A lysine in one of the target's loops stands out at this site, where much of the nearby surface is a helix lined with small alanine, serine and valine side chains. The target is an ABC-type transport auxiliary lipoprotein component domain-containing protein, and the design is a 63-residue minibinder. Every structure and outcome here reflects a computed view of the interface, with nothing measured in a lab.

Target sequence: MKRVTIPYKKMIIGLMILALSGCVASTQYFMLTSPTAVKKHYTKNLPVIGIEKISLPKYMLRGEVATQLSPTQIYYSSLDEWVEDMEDSLTQQLIVMIQKSFNHPNVYAYPWGLSKQAGIKIKISINKFISYGDFVYLDATWKINDLSKGKEYSRLFSTKAPSGKDTASVVAGMNVVFGKMSATLIQDLNSKF

Starting binder: SDDDDEDADFHYVNALNAEGEIMQEVRAKTLELARAIKRLYEIYIEEDPDLADYVEIVPVYLN

Folding the sequences together gives this model.
């Protein structure tokens, strides 16, 4: 009787070729975007506004897009990545939305230099910004301080939006909840100061 | 023409105001996903009419 043997090296090479042929996936890059326009405009005359970099939860500080799987578990996608630093990107988006909403160009990321002082300083902490189940959630706090008047206003904010499971659907929900947060902060600027 | 062209390389899902300005934009790789995101934006607008007035899918072809 003849025995058929497959040499160990040919089997290993075959397994390596199969592994290589199965690894064709490309990374998708995402960003959050401000609208090109704002629906609501205000005529309030505002001083120079300084915005501190928005503070984000640690799972937003990685490149990978995060989703929550359970109360205690977060998943990071290796195929879906943020194209920019999210703290810087979201801060700049908020700046643009304030500028457009008030037709007020003097809104800057703090610190912006030594030659000018802010009349209003804004500090924002986002404590939750993640997809979980069928929703995207955002929890934030902010403080708006009129430095010339010593007037201060603080808000605790929470919202959610329905979302799908695909990362593009998550990004749509994230755009919406950040837009809602930004609109509420802009209303605070208009009505409290 | 058909704004739901499956031969596109990808699709924008745009939420627009009455003036046709883009209020929100998301890129979807497939038409099926673009349609799903369009349904999400329609829900968002129903809940908050200040978000936008309508939604459209724009096919994109790369050369």
């Amino acid at each position: 009787m003849k025995r058929v043997t497959i040499p160990y090296k040919k089997m290993i090479i075959g397994l390596m070729i199969l592994a290589l042929s199965g690894c064709v996936a490309s990374t998708q890059y995402f960003m959050l975007t401000s609208p090109t326009a704002v629906k609501k405009h205000y005529t309030k005359n505002l001083p120079v506004i300084g915005i501190e970099k928005i503070s984000l939860p640690k799972y937003m500080l990685r490149g990978e897009v995060a989703t929550q799987l359970s109360p205690t578990q977060i998943y990071y996608s290796s195929l879906d990545e943020w194209v920019e630093d999210m703290e810087d990107s979201l801060t700049q988006q908020l700046i643009v939305m304030i500028q457009k909403s008030f037709n007020h160009p003097n809104v800057y990321a703090y610190p912006w230099g030594l030659s000018k002082q802010a009349g209003i300083k804004i500090k924002i902490s986002i404590n939750k910004f993640i997809s979980y189940g069928d929703f995207v959630y955002l929890d934030a706090t902010w403080k708006i301080n009129d430095l010339s008047k010593g007037k201060e206003y603080s808000r605790l904010f929470s919202t959610k939006a329905p979302s799908g499971k695909d990362t593009a659907s998550v990004v749509a929900g994230m755009n919406v909840v950040f837009g809602k947060m930004s609109a509420t902060l802009i209303q605070d600027l208009n009505s409290k100061f | 023409s058909d704004d739901d062209d499956e031969d596109a390389d990808f699709h924008y899902v745009n939420a627009l105001n009455a003036e046709g300005e883009i209020m929100q934009e998301v890129r979807a790789k497939t038409l099926e996903l673009a349609r799903a995101i369009k349904r999400l934006y329609e829900i968002y607008i129903e809940e908050d009419p200040d978000l936008a007035d309508y939604v459209e899918i724009v096919p994109v072809y790369l050369n």

That lysine, Lys39, begins in a salt bridge with binder Asp53. The binder's first helix lies along the target from Pro162 to Val176, while its second strand touches both the target helix and the Lys39 loop. Each round makes its edits on the running best binder.

The first round pairs Glu47Pro with Ala52Ile. Glu47, in the binder's helix, grazes target Lys180, and Ala52, in a loop, grazes target Lys39. If this variant were built, would it outdo the starting design? Probably not; it is predicted to fall far short. No reliable bound arrangement emerges. Proline may disrupt the helix, though the bulkier isoleucine could also be responsible.

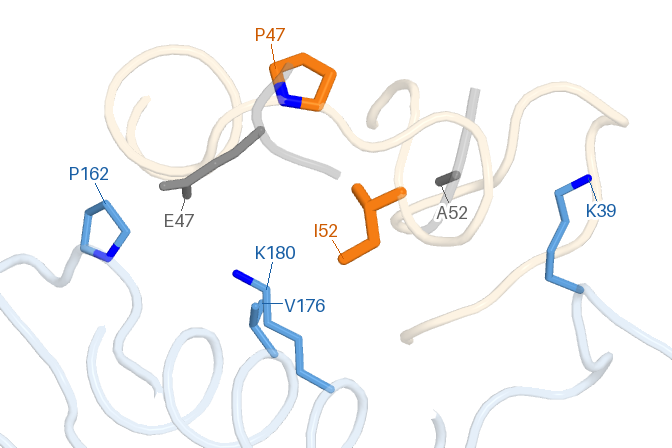
Glu47Pro and Ala52Ile are shown with old side chains in gray, new ones in orange, and target Lys39, Pro162, Val176 and Lys180 in blue. These views use one predicted model apiece and draw its polar contacts as dashes; the text counts only contacts that most of the models share.

Glu25Arg changes a second-strand residue that brushes target Thr33 and Asn175. Does this variant lose affinity? No, it gains predicted affinity and becomes the running best. The backbone of Arg25 hydrogen-bonds to Thr33, and binder Gln24 and Tyr41 gain hydrogen bonds to Asn175. Replacing the glutamate may let the strand settle closer to the target.

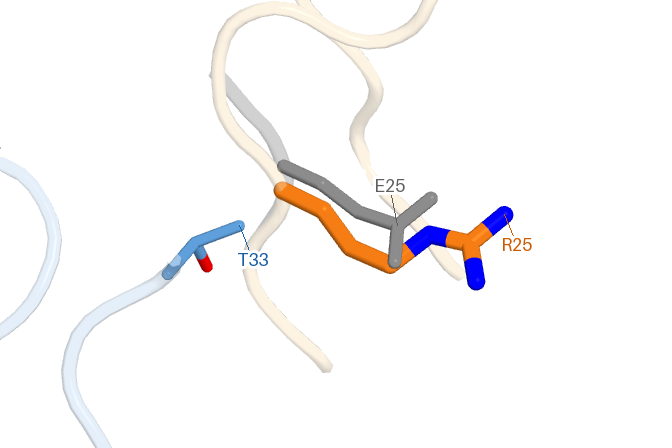
Glu25Arg is shown with target Thr33.

Leu33His replaces a helix residue that rests against target Asp166. With this as the only difference, would binding stay the same? No, it is expected to decrease. The histidine hardly reaches Asp166, and binder Ile37 loses its contact with target Ser169. A flat, polar ring probably fits here less snugly than leucine.

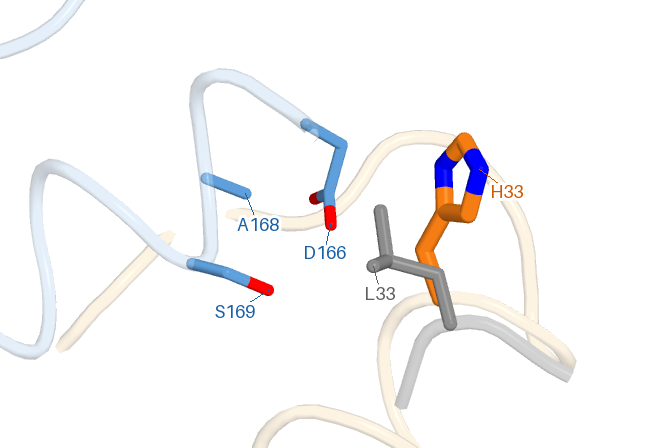
Leu33His is shown with target Asp166, Ala168 and Ser169.

Binder Arg27, in the second strand, only skims target Ala168. Will Arg27Leu let the binder engage more strongly? No, about as strongly, by prediction, so the edit is dropped. Leucine skims Ala168 too, suggesting that a hydrophobic side chain finds little to bury itself against.

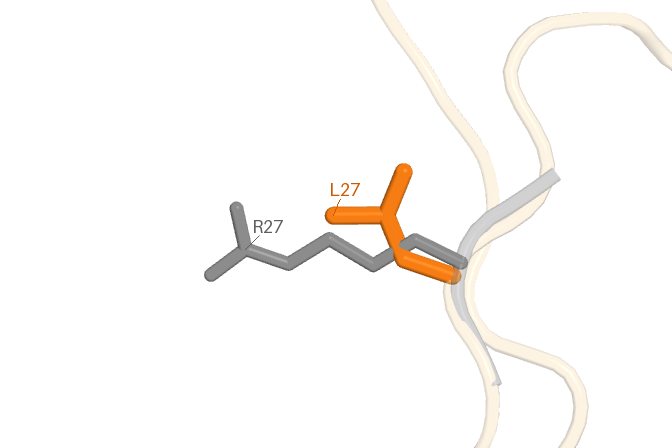
Arg27Leu is shown, with no target residue near enough to draw.

Asn17Arg alters a first-strand residue in faint contact with target Ala37. Which word fits its predicted binding, stronger or weaker? Weaker. The arginine leans on target Lys39, and binder Tyr41 loses its hydrogen bond to target Asn175. That loss, or the meeting of two positive charges, may account for the decline.

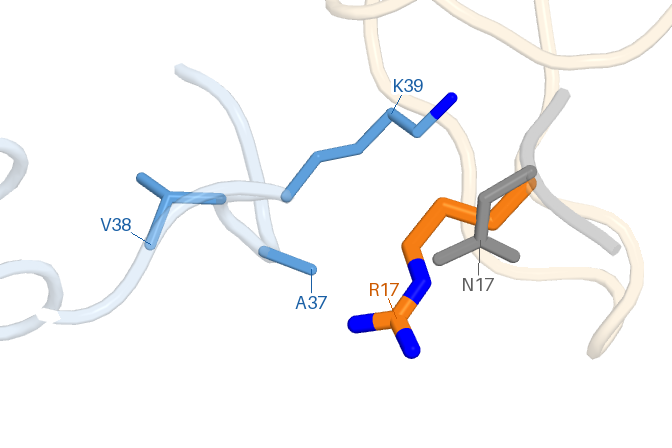
Asn17Arg is shown with target Ala37, Val38 and Lys39.

Arg27Gln returns to the strand arginine that skims target Ala168. Would this variant beat the running best at binding? Most likely yes, according to the prediction, and it is carried forward. Glutamine makes the same marginal contact, so the contacts do not explain the gain. Nor does losing the positive charge alone, since leucine also removes it.

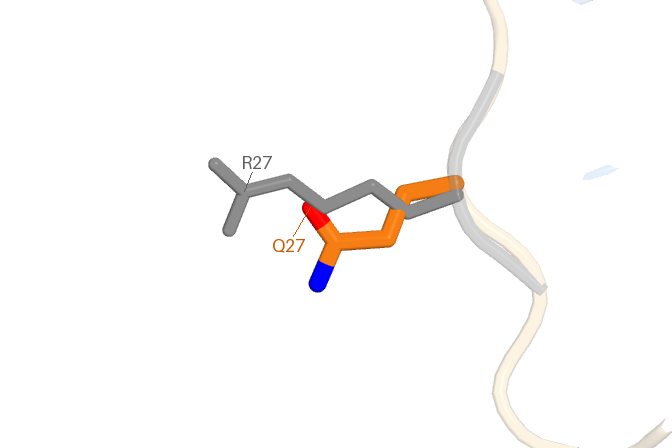
Arg27Gln is shown, with no target residue within drawing range.

Binder Ala36 sits in the helix without any steady target contact. Does Ala36Arg cost affinity? No, computed affinity is preserved, but without a gain the edit is set aside. Arginine forms a salt bridge with target Asp166. Binder Leu33 picks up target Ala168 while binder Ile37 lets go of target Ser169, so the changes may offset one another.

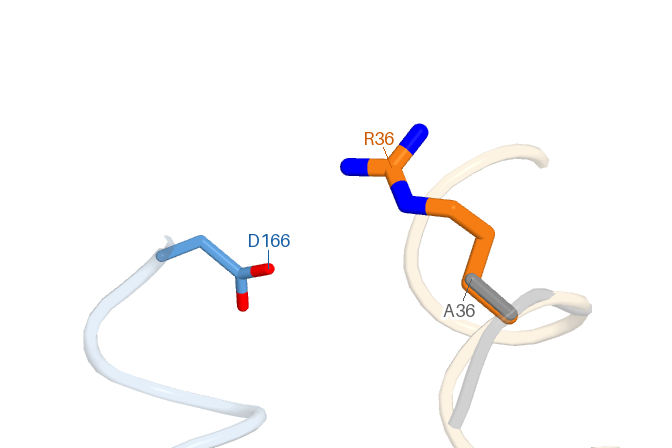
Ala36Arg is shown with target Asp166.

Leu33His comes up again, now alongside Gln27, with the helix leucine still lying against target Asp166. Would binding hold steady this time? No, modelled binding decreases again. Histidine once more leaves Asp166 almost untouched, and no other contact is lost, which points to the local fit as the likely cause.

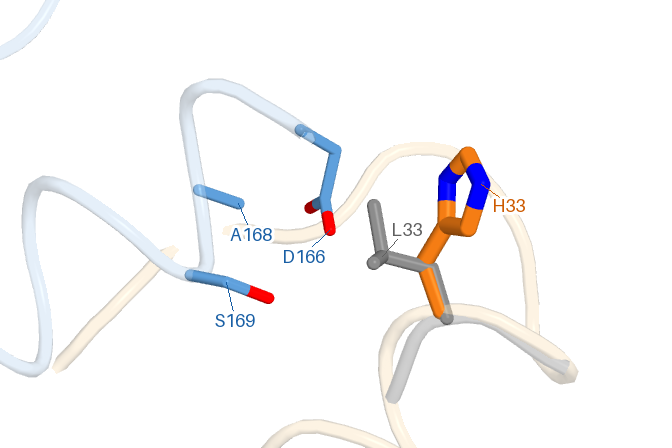
Leu33His appears with target Asp166, Ala168 and Ser169.

Binder Lys29, in a loop, lightly touches target Gln28. Will Lys29Arg tighten the binder's hold? No, the predicted hold is about the same, and lysine stays. Arginine settles against Gln28, but this contact lies outside the main site and apparently adds little.

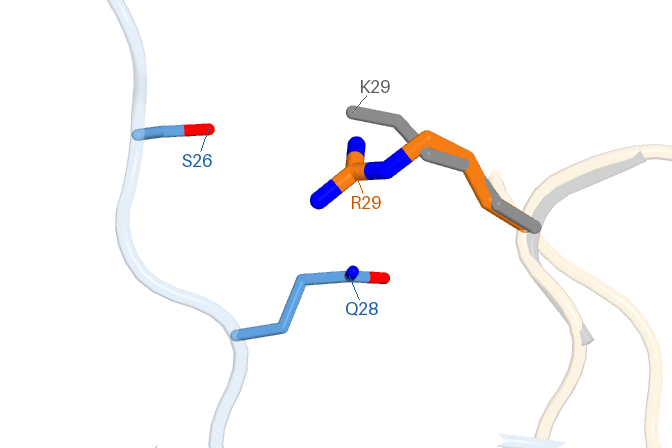
Lys29Arg is shown with target Ser26 and Gln28.

Glu47Gln neutralizes the helix glutamate that grazes target Lys180. Is the expected binding stronger or weaker? Neither; it is about equal, and the running best stands. Glutamine grazes target Pro162 instead. The charge seems dispensable, so its removal is unlikely to explain the first round.

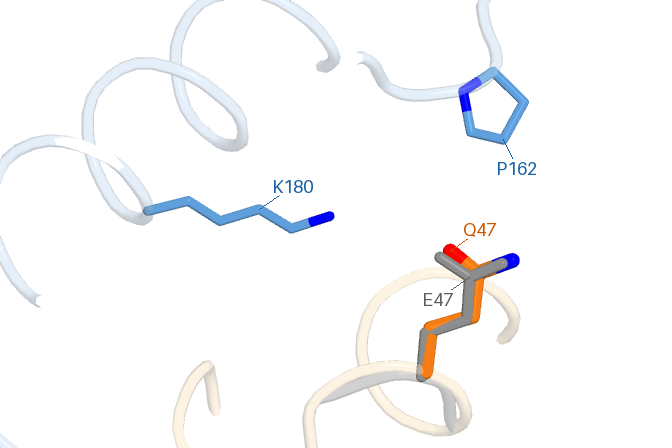
Glu47Gln is shown with target Pro162 and Lys180.

Gln24Phe and Arg25Tyr arrive together in the second strand. Gln24 lies against target Asn175 and Val176 and hydrogen-bonds to the Asn175 backbone. Arg25 rests on target Thr33, with its own backbone hydrogen-bonded to Thr33 and Asn175. Once built, would this variant bind better than the running best? Probably not; it is predicted to trail by a wide margin. Phe24 keeps the Val176 contact and Tyr25 keeps those with Thr33, but both hydrogen bonds to Asn175 vanish. Binder Val26 and Tyr44 also leave target Ala172, and binder Leu40 leaves target Ser169. The rings may wedge the surfaces apart, though neither edit can be blamed alone.

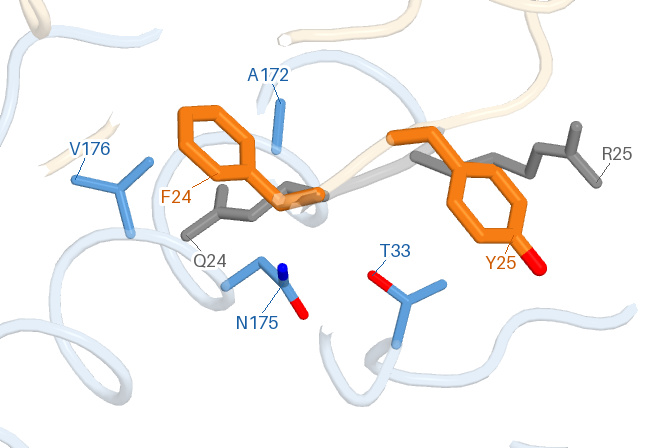
Gln24Phe and Arg25Tyr are shown with target Thr33, Ala172, Asn175 and Val176.

Binder Leu40, in the helix, sits against target Ser163 and Ser169. Does Leu40Phe give up affinity? No, predicted affinity holds level, and leucine is retained. The ring contacts target Pro162, Ser163 and Gly164, apparently an even trade of target helix for target loop.

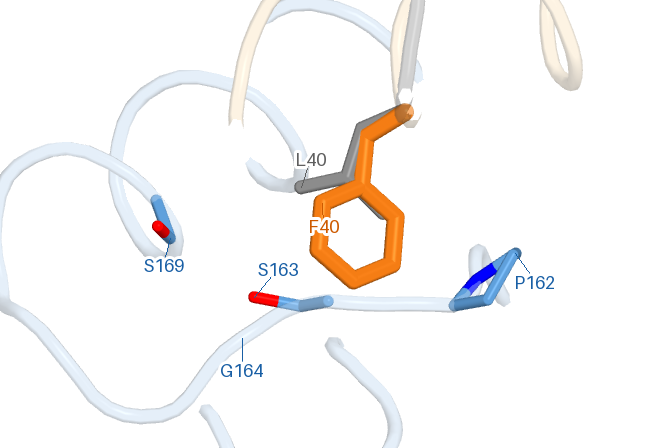
Leu40Phe is shown with target Pro162, Ser163, Gly164 and Ser169.

Arg25Thr shortens the strand residue whose backbone bonds to target Thr33 and Asn175. If nothing else changed, would binding remain the same? Yes, it is computed to stay about the same, so arginine remains. Threonine makes only glancing contact with both residues. The earlier gain may therefore owe more to removing glutamate than to adding arginine.

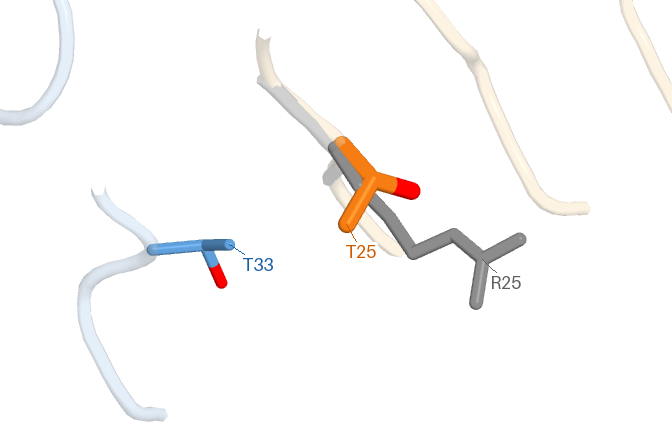
Arg25Thr is shown with target Thr33.

Ala36Arg now comes with Leu51Thr. Ala36 has no steady partner from its place in the helix, and loop residue Leu51 brushes target Lys39 and Val176. Will the pair let the binder engage more strongly? Yes, more strongly in the prediction, and both edits are kept. Arg36 bridges to target Asp166 again, while Thr51 brushes only Val176. Binder Asp53 adds close contact with target Lys39, binder Leu33 gains target Ala168, and binder Ile37 loses target Ser169. Because Ala36Arg alone is neutral, the gain seems to need Leu51Thr, by itself or in combination. A smaller, polar residue may give Asp53 room to approach the lysine.

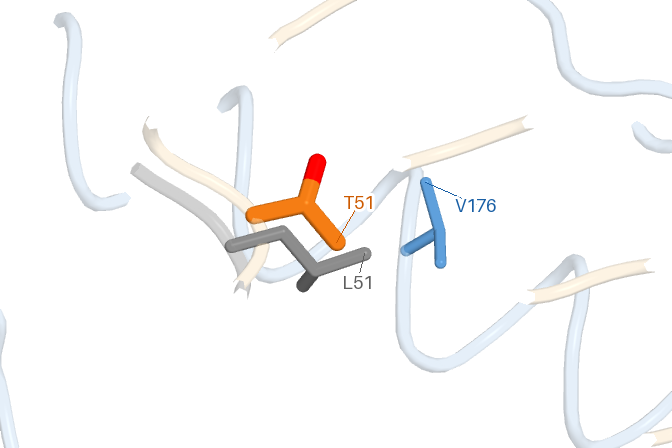
Leu51Thr is shown with target Val176.

Binder Asp53, in the third strand, both presses against target Lys39 and forms a salt bridge with it. Is Asp53Glu a stronger or a weaker binder? Weaker, as modelled. The salt bridge survives, but the close packing goes. With the charge unchanged, glutamate's extra length is the likely cause.

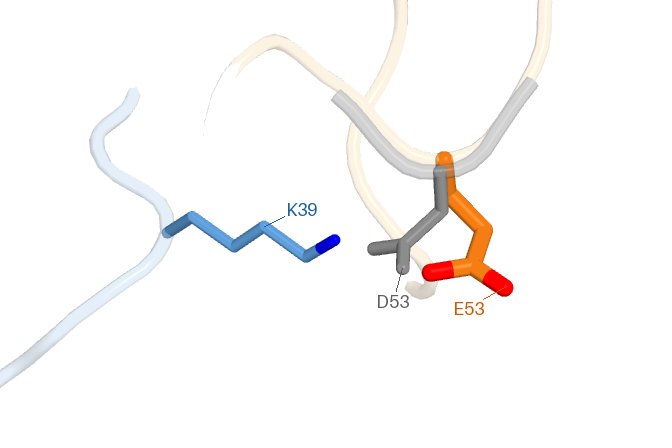
Asp53Glu is shown with target Lys39.

Binder Ile37, in the helix, nestles against target Ala168. Assuming Ile37Trp were built, would it surpass the running best? Probably not; its predicted binding is far poorer. The binder can no longer be placed on the target with confidence, leaving no contacts to interpret. Tryptophan is plausibly too large for the space between the helices.

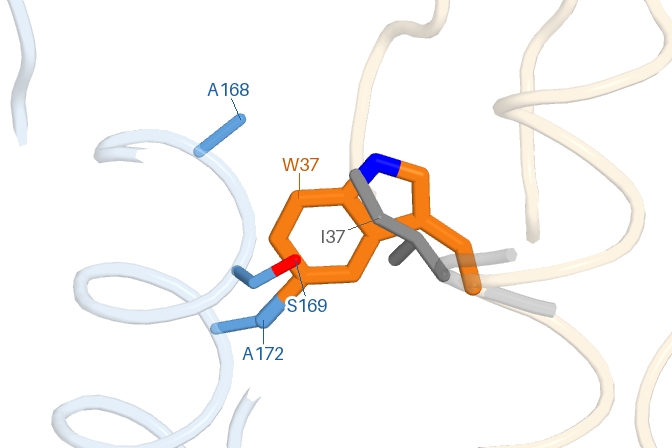
Ile37Trp is shown with target Ala168, Ser169 and Ala172.

The best design overall carries Glu25Arg, Arg27Gln, Ala36Arg and Leu51Thr. It is predicted to bind far better than the starting design, with a confidently modelled interface.

Final binder: SDDDDEDADFHYVNALNAEGEIMQRVQAKTLELARRIKRLYEIYIEEDPDTADYVEIVPVYLN

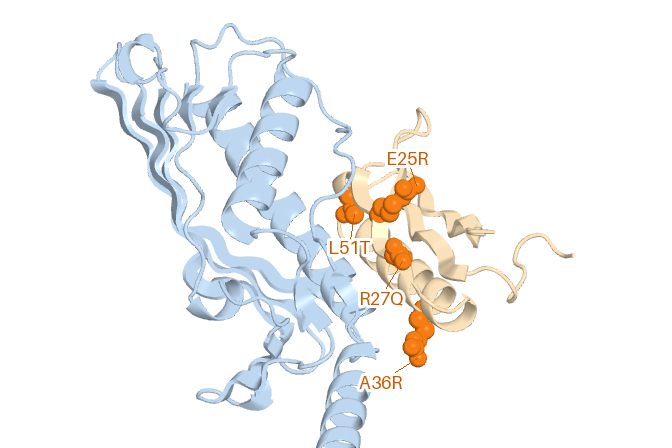
The whole final complex is shown with the target in pale blue, the binder in pale orange, and side chains that differ from the start as orange spheres.

Against this target, the predictions favor a binder helix with medium-sized aliphatic side chains at Leu33 and Ile37, facing the target around Asp166 and Ala168. Binder position 40 accepts leucine or phenylalanine. Binder Tyr41 and Tyr44, never varied, cover target Ala172, and Tyr44 also hydrogen-bonds to the backbone of target Pro162. Along the binder's second strand, the favored pattern is Met23 against the target's Lys39 loop, Gln24 bonded to target Asn175, arginine or threonine at 25, Val26 against the target helix, and glutamine at 27. Target Lys39 is better met by a short aspartate at binder position 53 than by glutamate. Binder Arg36 pairs with target Asp166, though a predicted gain appears only alongside binder Thr51.

The predictions disfavor histidine at binder position 33, tryptophan at 37, and arginine at 17, close to the target's lysine. They also argue against aromatic rings at 24 and 25 together, and against proline at 47 combined with isoleucine at 52.